# Substitutions in a minibinder against Oenococcus OEOE_0901

The target is the UPF0342 protein OEOE_0901 from Oenococcus, or possibly one domain of it. Its binding site is mostly helical, with one short loop, and mixes hydrophobic side chains with many glutamines.

Target sequence: MATLFDQAKLMARELQDSDEFKQLSTALAKVRADQEANSAFHDFQVAQKEIQELQSKGEEPKPEQIQRWQTTAQKAQQLKPIKDLSVVEQNLNNMLGEVNEIITAPLNELYLNN

Starting binder, 64 residues: SARELLDFLRDMRASGGTDLAIASFEGSDDFERFLAEYRRSRDPREREEIAERAVARMAEELQQ

In the starting complex, binder helix 1 lies against target I51, Q55, P61 and W69. The following loop meets target Q90 and N93, helix 2 covers target F44, W69 and Q77, and helix 4 reaches target V87 and Q90. Each variant is compared with the parent, the best design so far. Nothing here is measured: every structure and outcome is a prediction.

## A to R at position 2

Taken alone, this variant is predicted to bind less tightly than the parent. In helix 1, A2 only grazes target E60, whereas arginine forms a salt bridge with it and hydrogen bonds to the target P61 backbone. Binder A23 gains target W69, but L6, R13 and T18 lose contacts, which may outweigh the new charge pair.

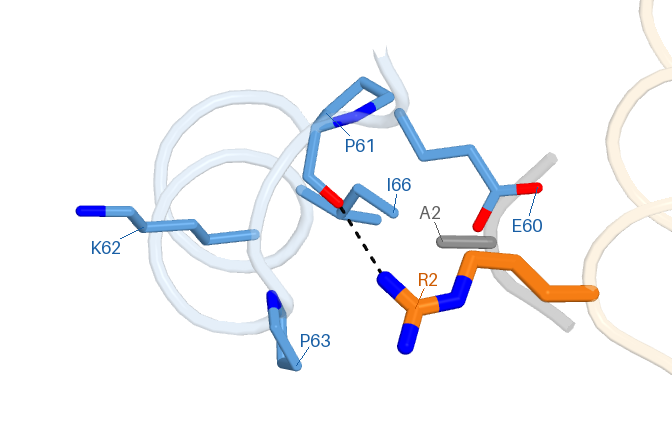
A to R at position 2 near target E60, P61 and I66, with the old side chain gray, the new one orange and target residues blue. Only one of the repeated predictions is pictured each time, with dashes for its possible hydrogen bonds; only those that persist from model to model count as bonds in the text.

## G to N at position 17

In the model, this substitution appears to compromise binding severely. Loop residue G17 sits at the edge of target Q90 and N93, and with asparagine there is no reliable placement of the binder. The loop may need glycine's backbone freedom or small size.

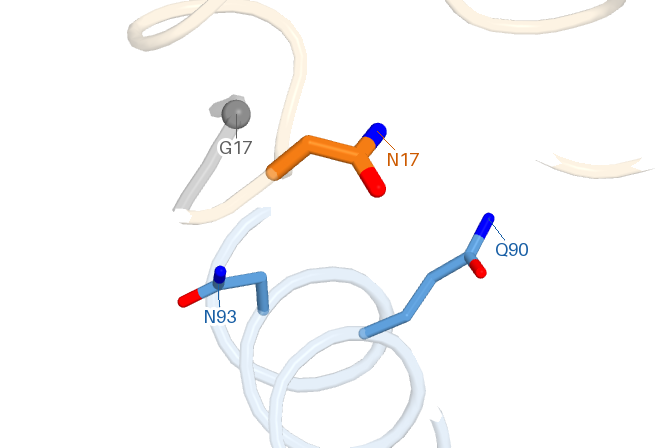
G to N at position 17, with target Q90 and N93.

## A to N at position 2

As a result of this substitution, predicted affinity increases. Asparagine rests against target P61 and I66, beyond alanine's reach, and binder R3 now meets target G58 and hydrogen bonds to its backbone. A compact polar residue seems to seat this end of the helix better than arginine does. The variant becomes the parent.

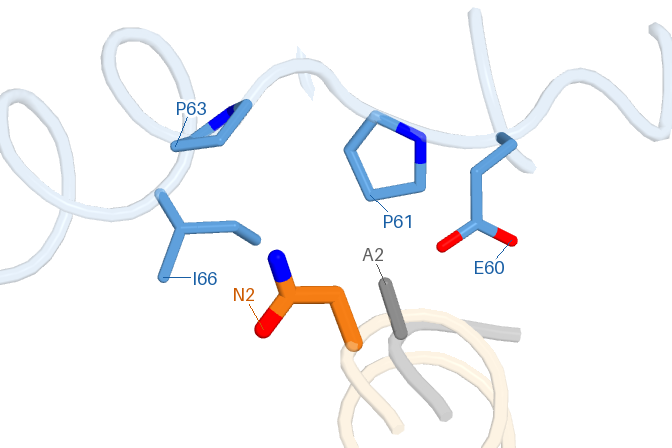
A to N at position 2, with target E60, P61 and I66.

## L to F at position 6, L to M at 62, Q to E at 63

Together, these substitutions are expected to bind much less tightly than the parent. F6 keeps leucine's contacts and adds target I66 and W69, but binder N2 loses target P61 and R3 no longer rests on target G58. In helix 4, M62 retains target S86, V87 and Q90, while E63 gives up a faint contact with target V87 and N91. The loss cannot be assigned to any one change.

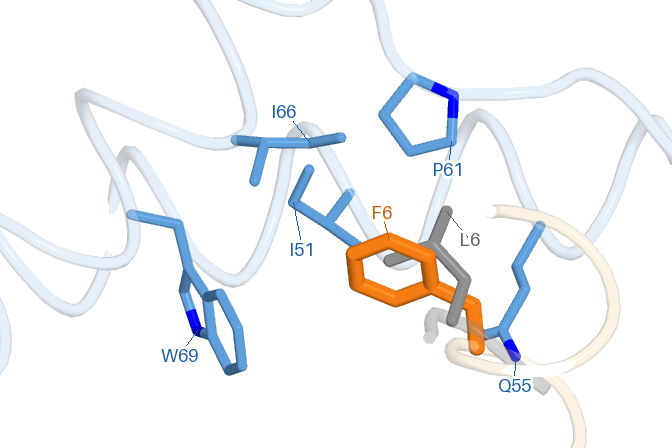
L to F at position 6, with target I51, Q55, P61, I66 and W69.

## L to F at position 62

The calculation suggests that this substitution greatly weakens binding. L62 fits against target S86, V87 and Q90, whereas phenylalanine finds no stable contact. Binder T18 and A21 also lose interactions with target Q90, and R13 with target Q55. The rigid ring is probably a poor fit for this patch.

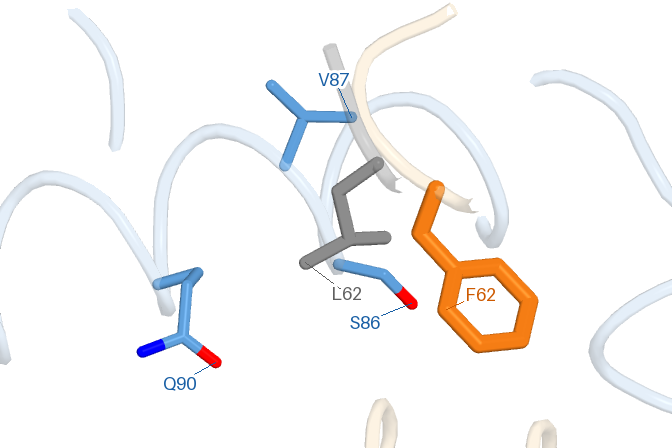
L to F at position 62, with target S86, V87 and Q90.

## F to Y at position 25

With tyrosine here, computed affinity decreases. Neither residue at this helix 2 position touches the target steadily, yet binder N2 and R3 lose contacts with target P61 and G58 while A23 gains target W69. The effect looks indirect, perhaps arising from the added hydroxyl disturbing the binder's own packing.

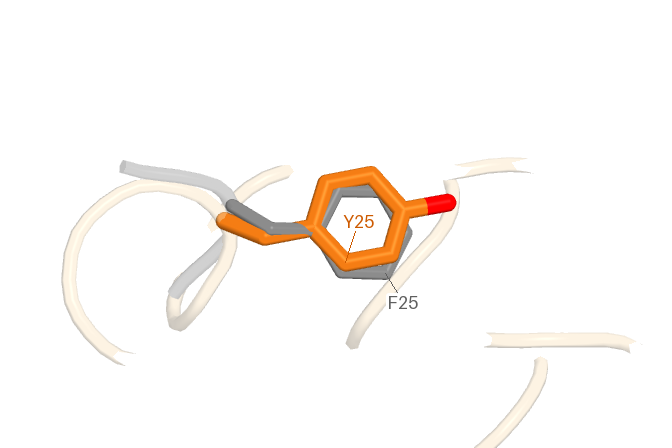
F to Y at position 25, with no target residue close enough to be drawn.

## R to Q at position 3

On its own, this variant is predicted to hold the target less tightly. R3 hydrogen bonds to the target G58 backbone, while the shorter glutamine only brushes target E60. Binder D19 gains a hydrogen bond to target Q48, but N2, L6 and T18 lose contacts. Glutamine seems to offer the target loop too little in exchange.

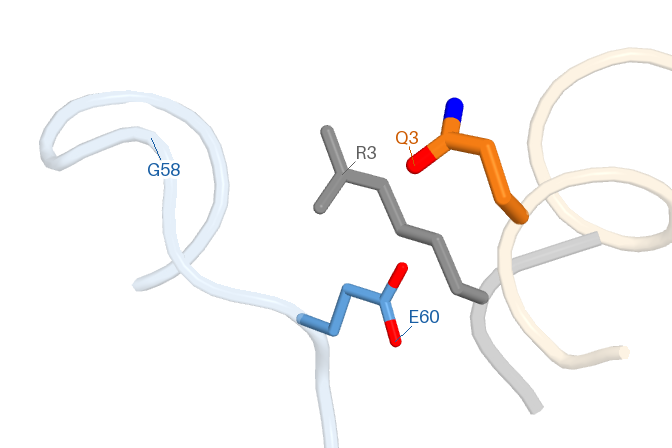
R to Q at position 3, with target G58 and E60.

## E to S at position 26

In the model, this substitution appears to boost binding. Like glutamate, serine lies against target W69 and hydrogen bonds to target Q70, and it adds a bond to Q70 through its own backbone. Binder L20 gains target A73, A23 gains target W69 and N2 bonds to the target P61 backbone, although R3, L6 and D19 shed some packing. The smaller side chain may let helix 2 settle closer. S26 is carried forward.

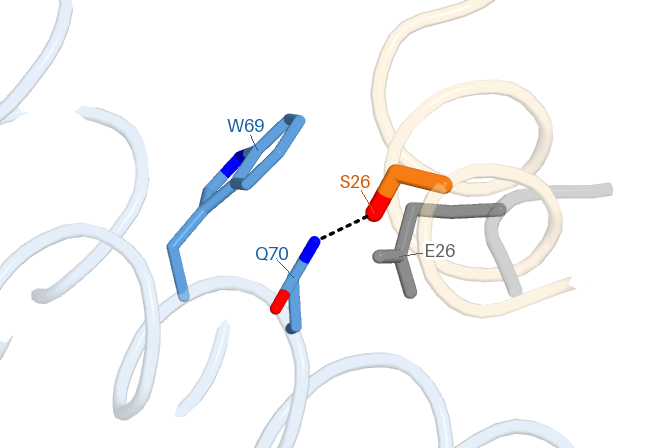
E to S at position 26, with target W69 and Q70.

## D to P at position 19, G to N at 27, A to S at 59

As a result of these substitutions, predicted affinity rises. P19 keeps aspartate's contact with target Q48 but loses the hydrogen bond to target Q52; proline often suits the start of a helix, as here in helix 2. Where G27 only skims target Q70 and Q74, asparagine lies against both and bonds to the Q70 backbone. S59 in helix 4 makes a faint new contact with target Q90. All three enter the parent, with their separate contributions unresolved.

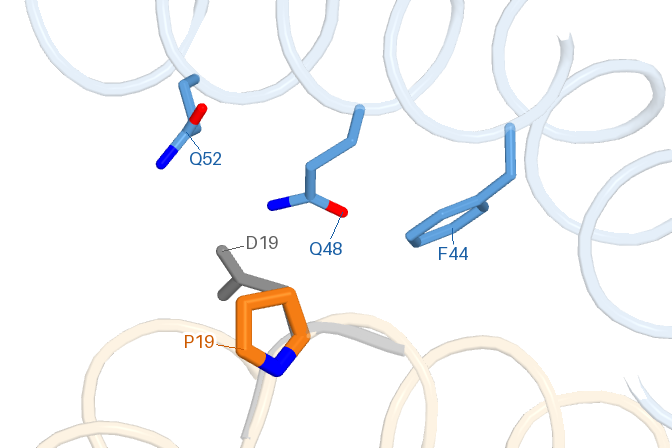
D to P at position 19, with target F44, Q48 and Q52.

## R to Y at position 3

Taken alone, this variant is expected to bind about as tightly as the parent. Tyrosine trades the hydrogen bond to target G58 for contact with target E59 and E60. Unlike glutamine, the broad ring seems to make up for the lost bond. The parent keeps R3.

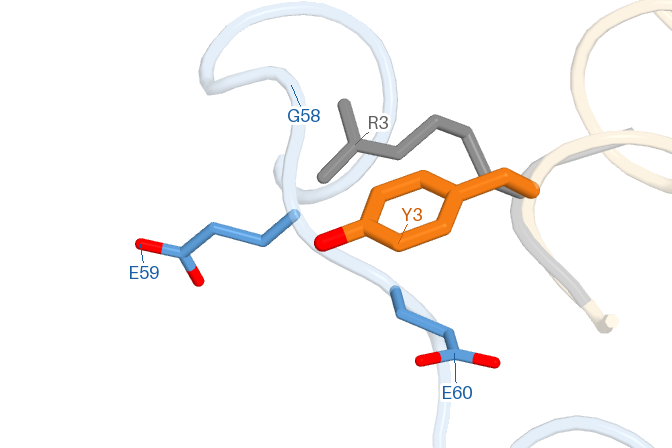
R to Y at position 3, with target G58, E59 and E60.

## L to M at position 6

Computationally, this substitution appears to be neutral. Methionine keeps target Q55 and P61 and the backbone hydrogen bond to Q55, exchanging target L54 for I51, while binder N2 loses target E60. Either aliphatic side chain apparently fills the space, and L6 stays.

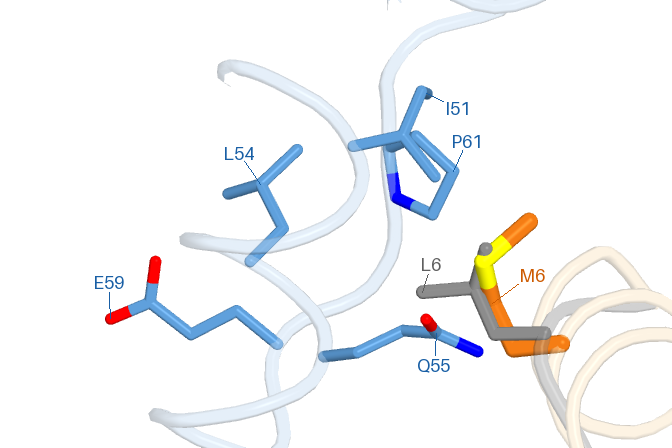
L to M at position 6, with target I51, L54, Q55 and P61.

## G to R at position 16

After this substitution, predicted affinity holds. The loop backbone still hydrogen bonds to target Q90 and N93. Arginine adds contact with target G97, while binder N2 loses target I66. Bonds made by the backbone can survive a change of side chain, which may explain the tolerance. G16 is retained.

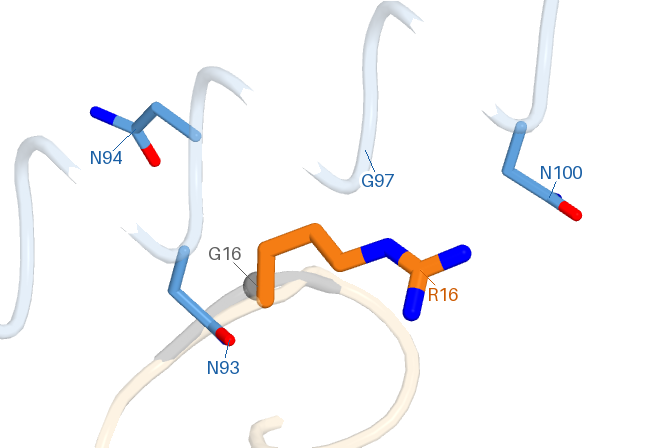
G to R at position 16, with target N93, N94 and G97.

## N to Y at position 2, R to Q at 10, L to E at 62

This variant is predicted to bind far less tightly than the parent. No dependable complex emerges, so its contacts are unknown. In the parent, N2 engages target E60, P61 and I66, R10 grazes target Q55, and L62 covers target V87. Bulk at position 2 or a charge beside that valine could be responsible, but neither is isolated.

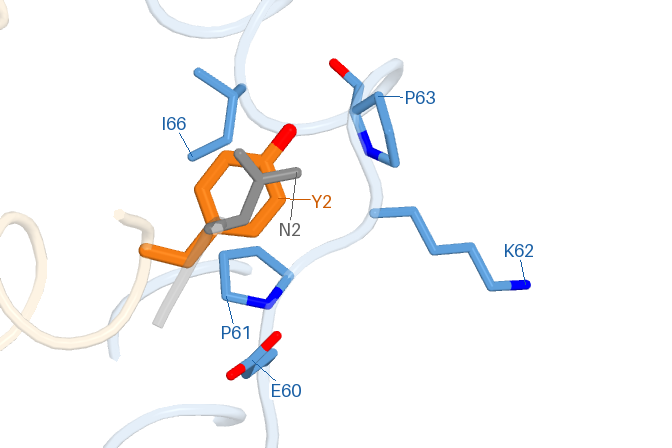
N to Y at position 2, with target E60, P61 and I66.

## I to A at position 22

The model suggests that this substitution compromises binding. I22 in helix 2 leans on target W69, and alanine loses that contact. Binder L20 and S24 gain target F41 and A73 respectively, but N2 lets go of target E60 and P61. The tryptophan seems to need a larger hydrophobic partner here.

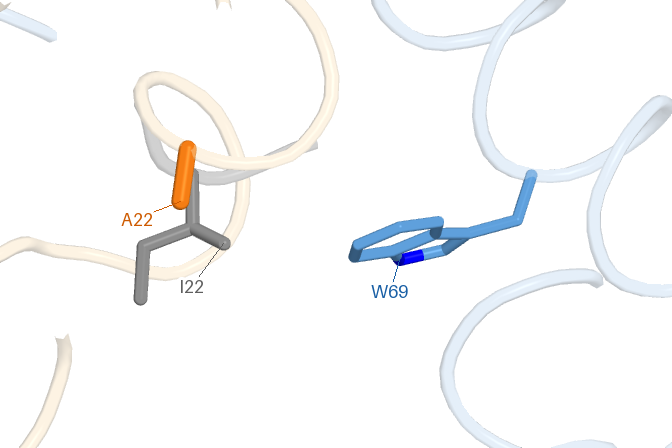
I to A at position 22, with target W69.

## G to Q at position 16

With glutamine here, computed affinity is essentially unchanged. Like arginine, it preserves the backbone hydrogen bonds to target Q90 and N93 and reaches target G97. That extra contact again seems to add little, and the parent keeps glycine.

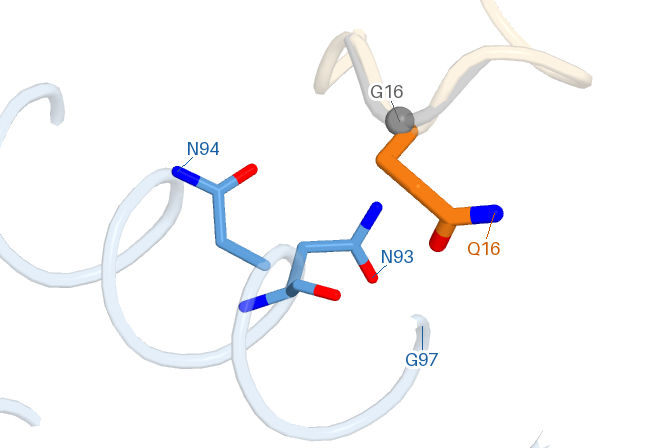
G to Q at position 16, with target N93, N94 and G97.

## G to S at position 17

On its own, this variant is expected to bind less tightly. Serine skims target Q90 and N93 just as glycine does, but neighboring binder T18 loses its packing and hydrogen bonds with target Q90. Together with the asparagine result, this suggests that even a small side chain distorts the loop.

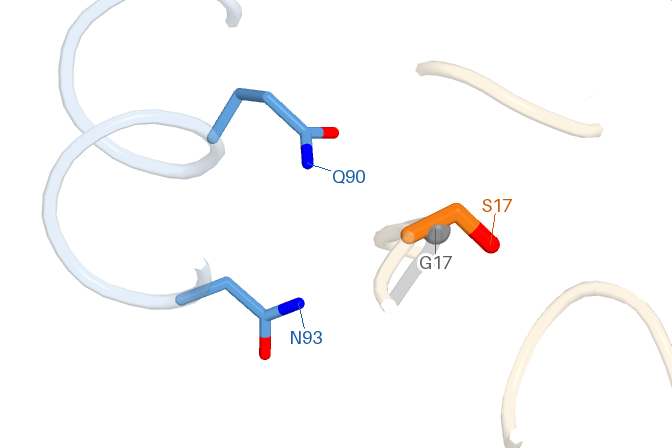
G to S at position 17, with target Q90 and N93.

## T to K at position 18, A to F at 21, S to A at 59

In the model, these substitutions appear to impair binding heavily, leaving no trustworthy binding arrangement. In the parent, T18 nestles against target E89, Q90 and N93 and hydrogen bonds to Q90, while A21 and S59 lie at that glutamine's fringe. Lysine and phenylalanine may crowd the area, but the individual effects cannot be separated.

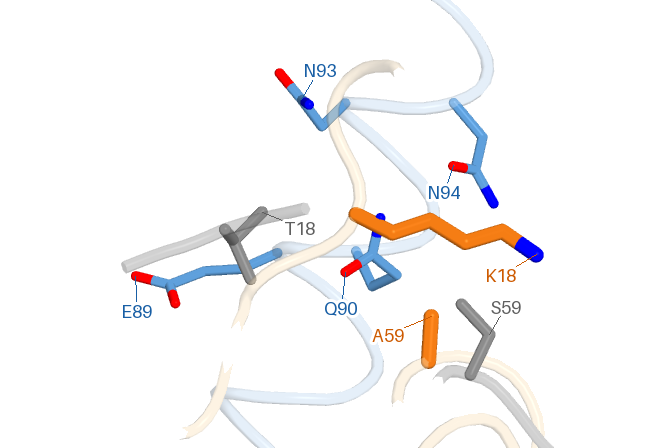
T to K at position 18 and S to A at 59, with the variant laid onto the earlier design's pose beside target E89, Q90, N93 and N94.

## The resulting design

The best design carries N2, P19, S26, N27 and S59. It is predicted to bind far better than the starting binder, with a confidently modelled interface.

Final sequence: SNRELLDFLRDMRASGGTPLAIASFSNSDDFERFLAEYRRSRDPREREEIAERAVARMSEELQQ

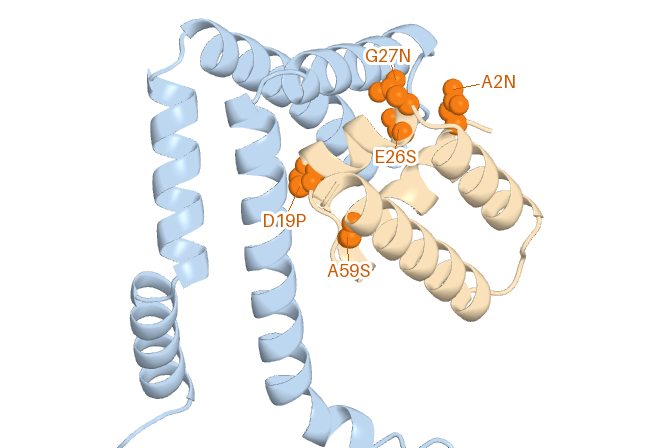
The whole final complex, with the target pale blue, the binder pale orange and side chains that differ from the start as orange spheres.

## What the target wants from a binder

Along helix 1, the predictions favor a compact asparagine at position 2 against target P61 and I66, arginine or tyrosine at 3 beside the target loop, and leucine or methionine at 6 by target Q55. Arginine at 2 and glutamine at 3 are disfavored.

Target W69 is surrounded by binder L9, I22, A23 and S26. The predictions favor isoleucine over alanine at 22, and serine over glutamate at 26, where a small polar residue bonds to target Q70. Binder L20 and A23 cover target F44, although neither was varied. P19, N27 and S59 are supported only as a group.

Around target Q90, the favored arrangement has glycine at 17, the hydrogen-bonding T18, and leucine at 62 against target V87. Position 16 binds mainly through its backbone and accepts arginine or glutamine. The predictions argue against a side chain at 17, phenylalanine at 62, and tyrosine at 25, even though that last position makes no steady contact with the target.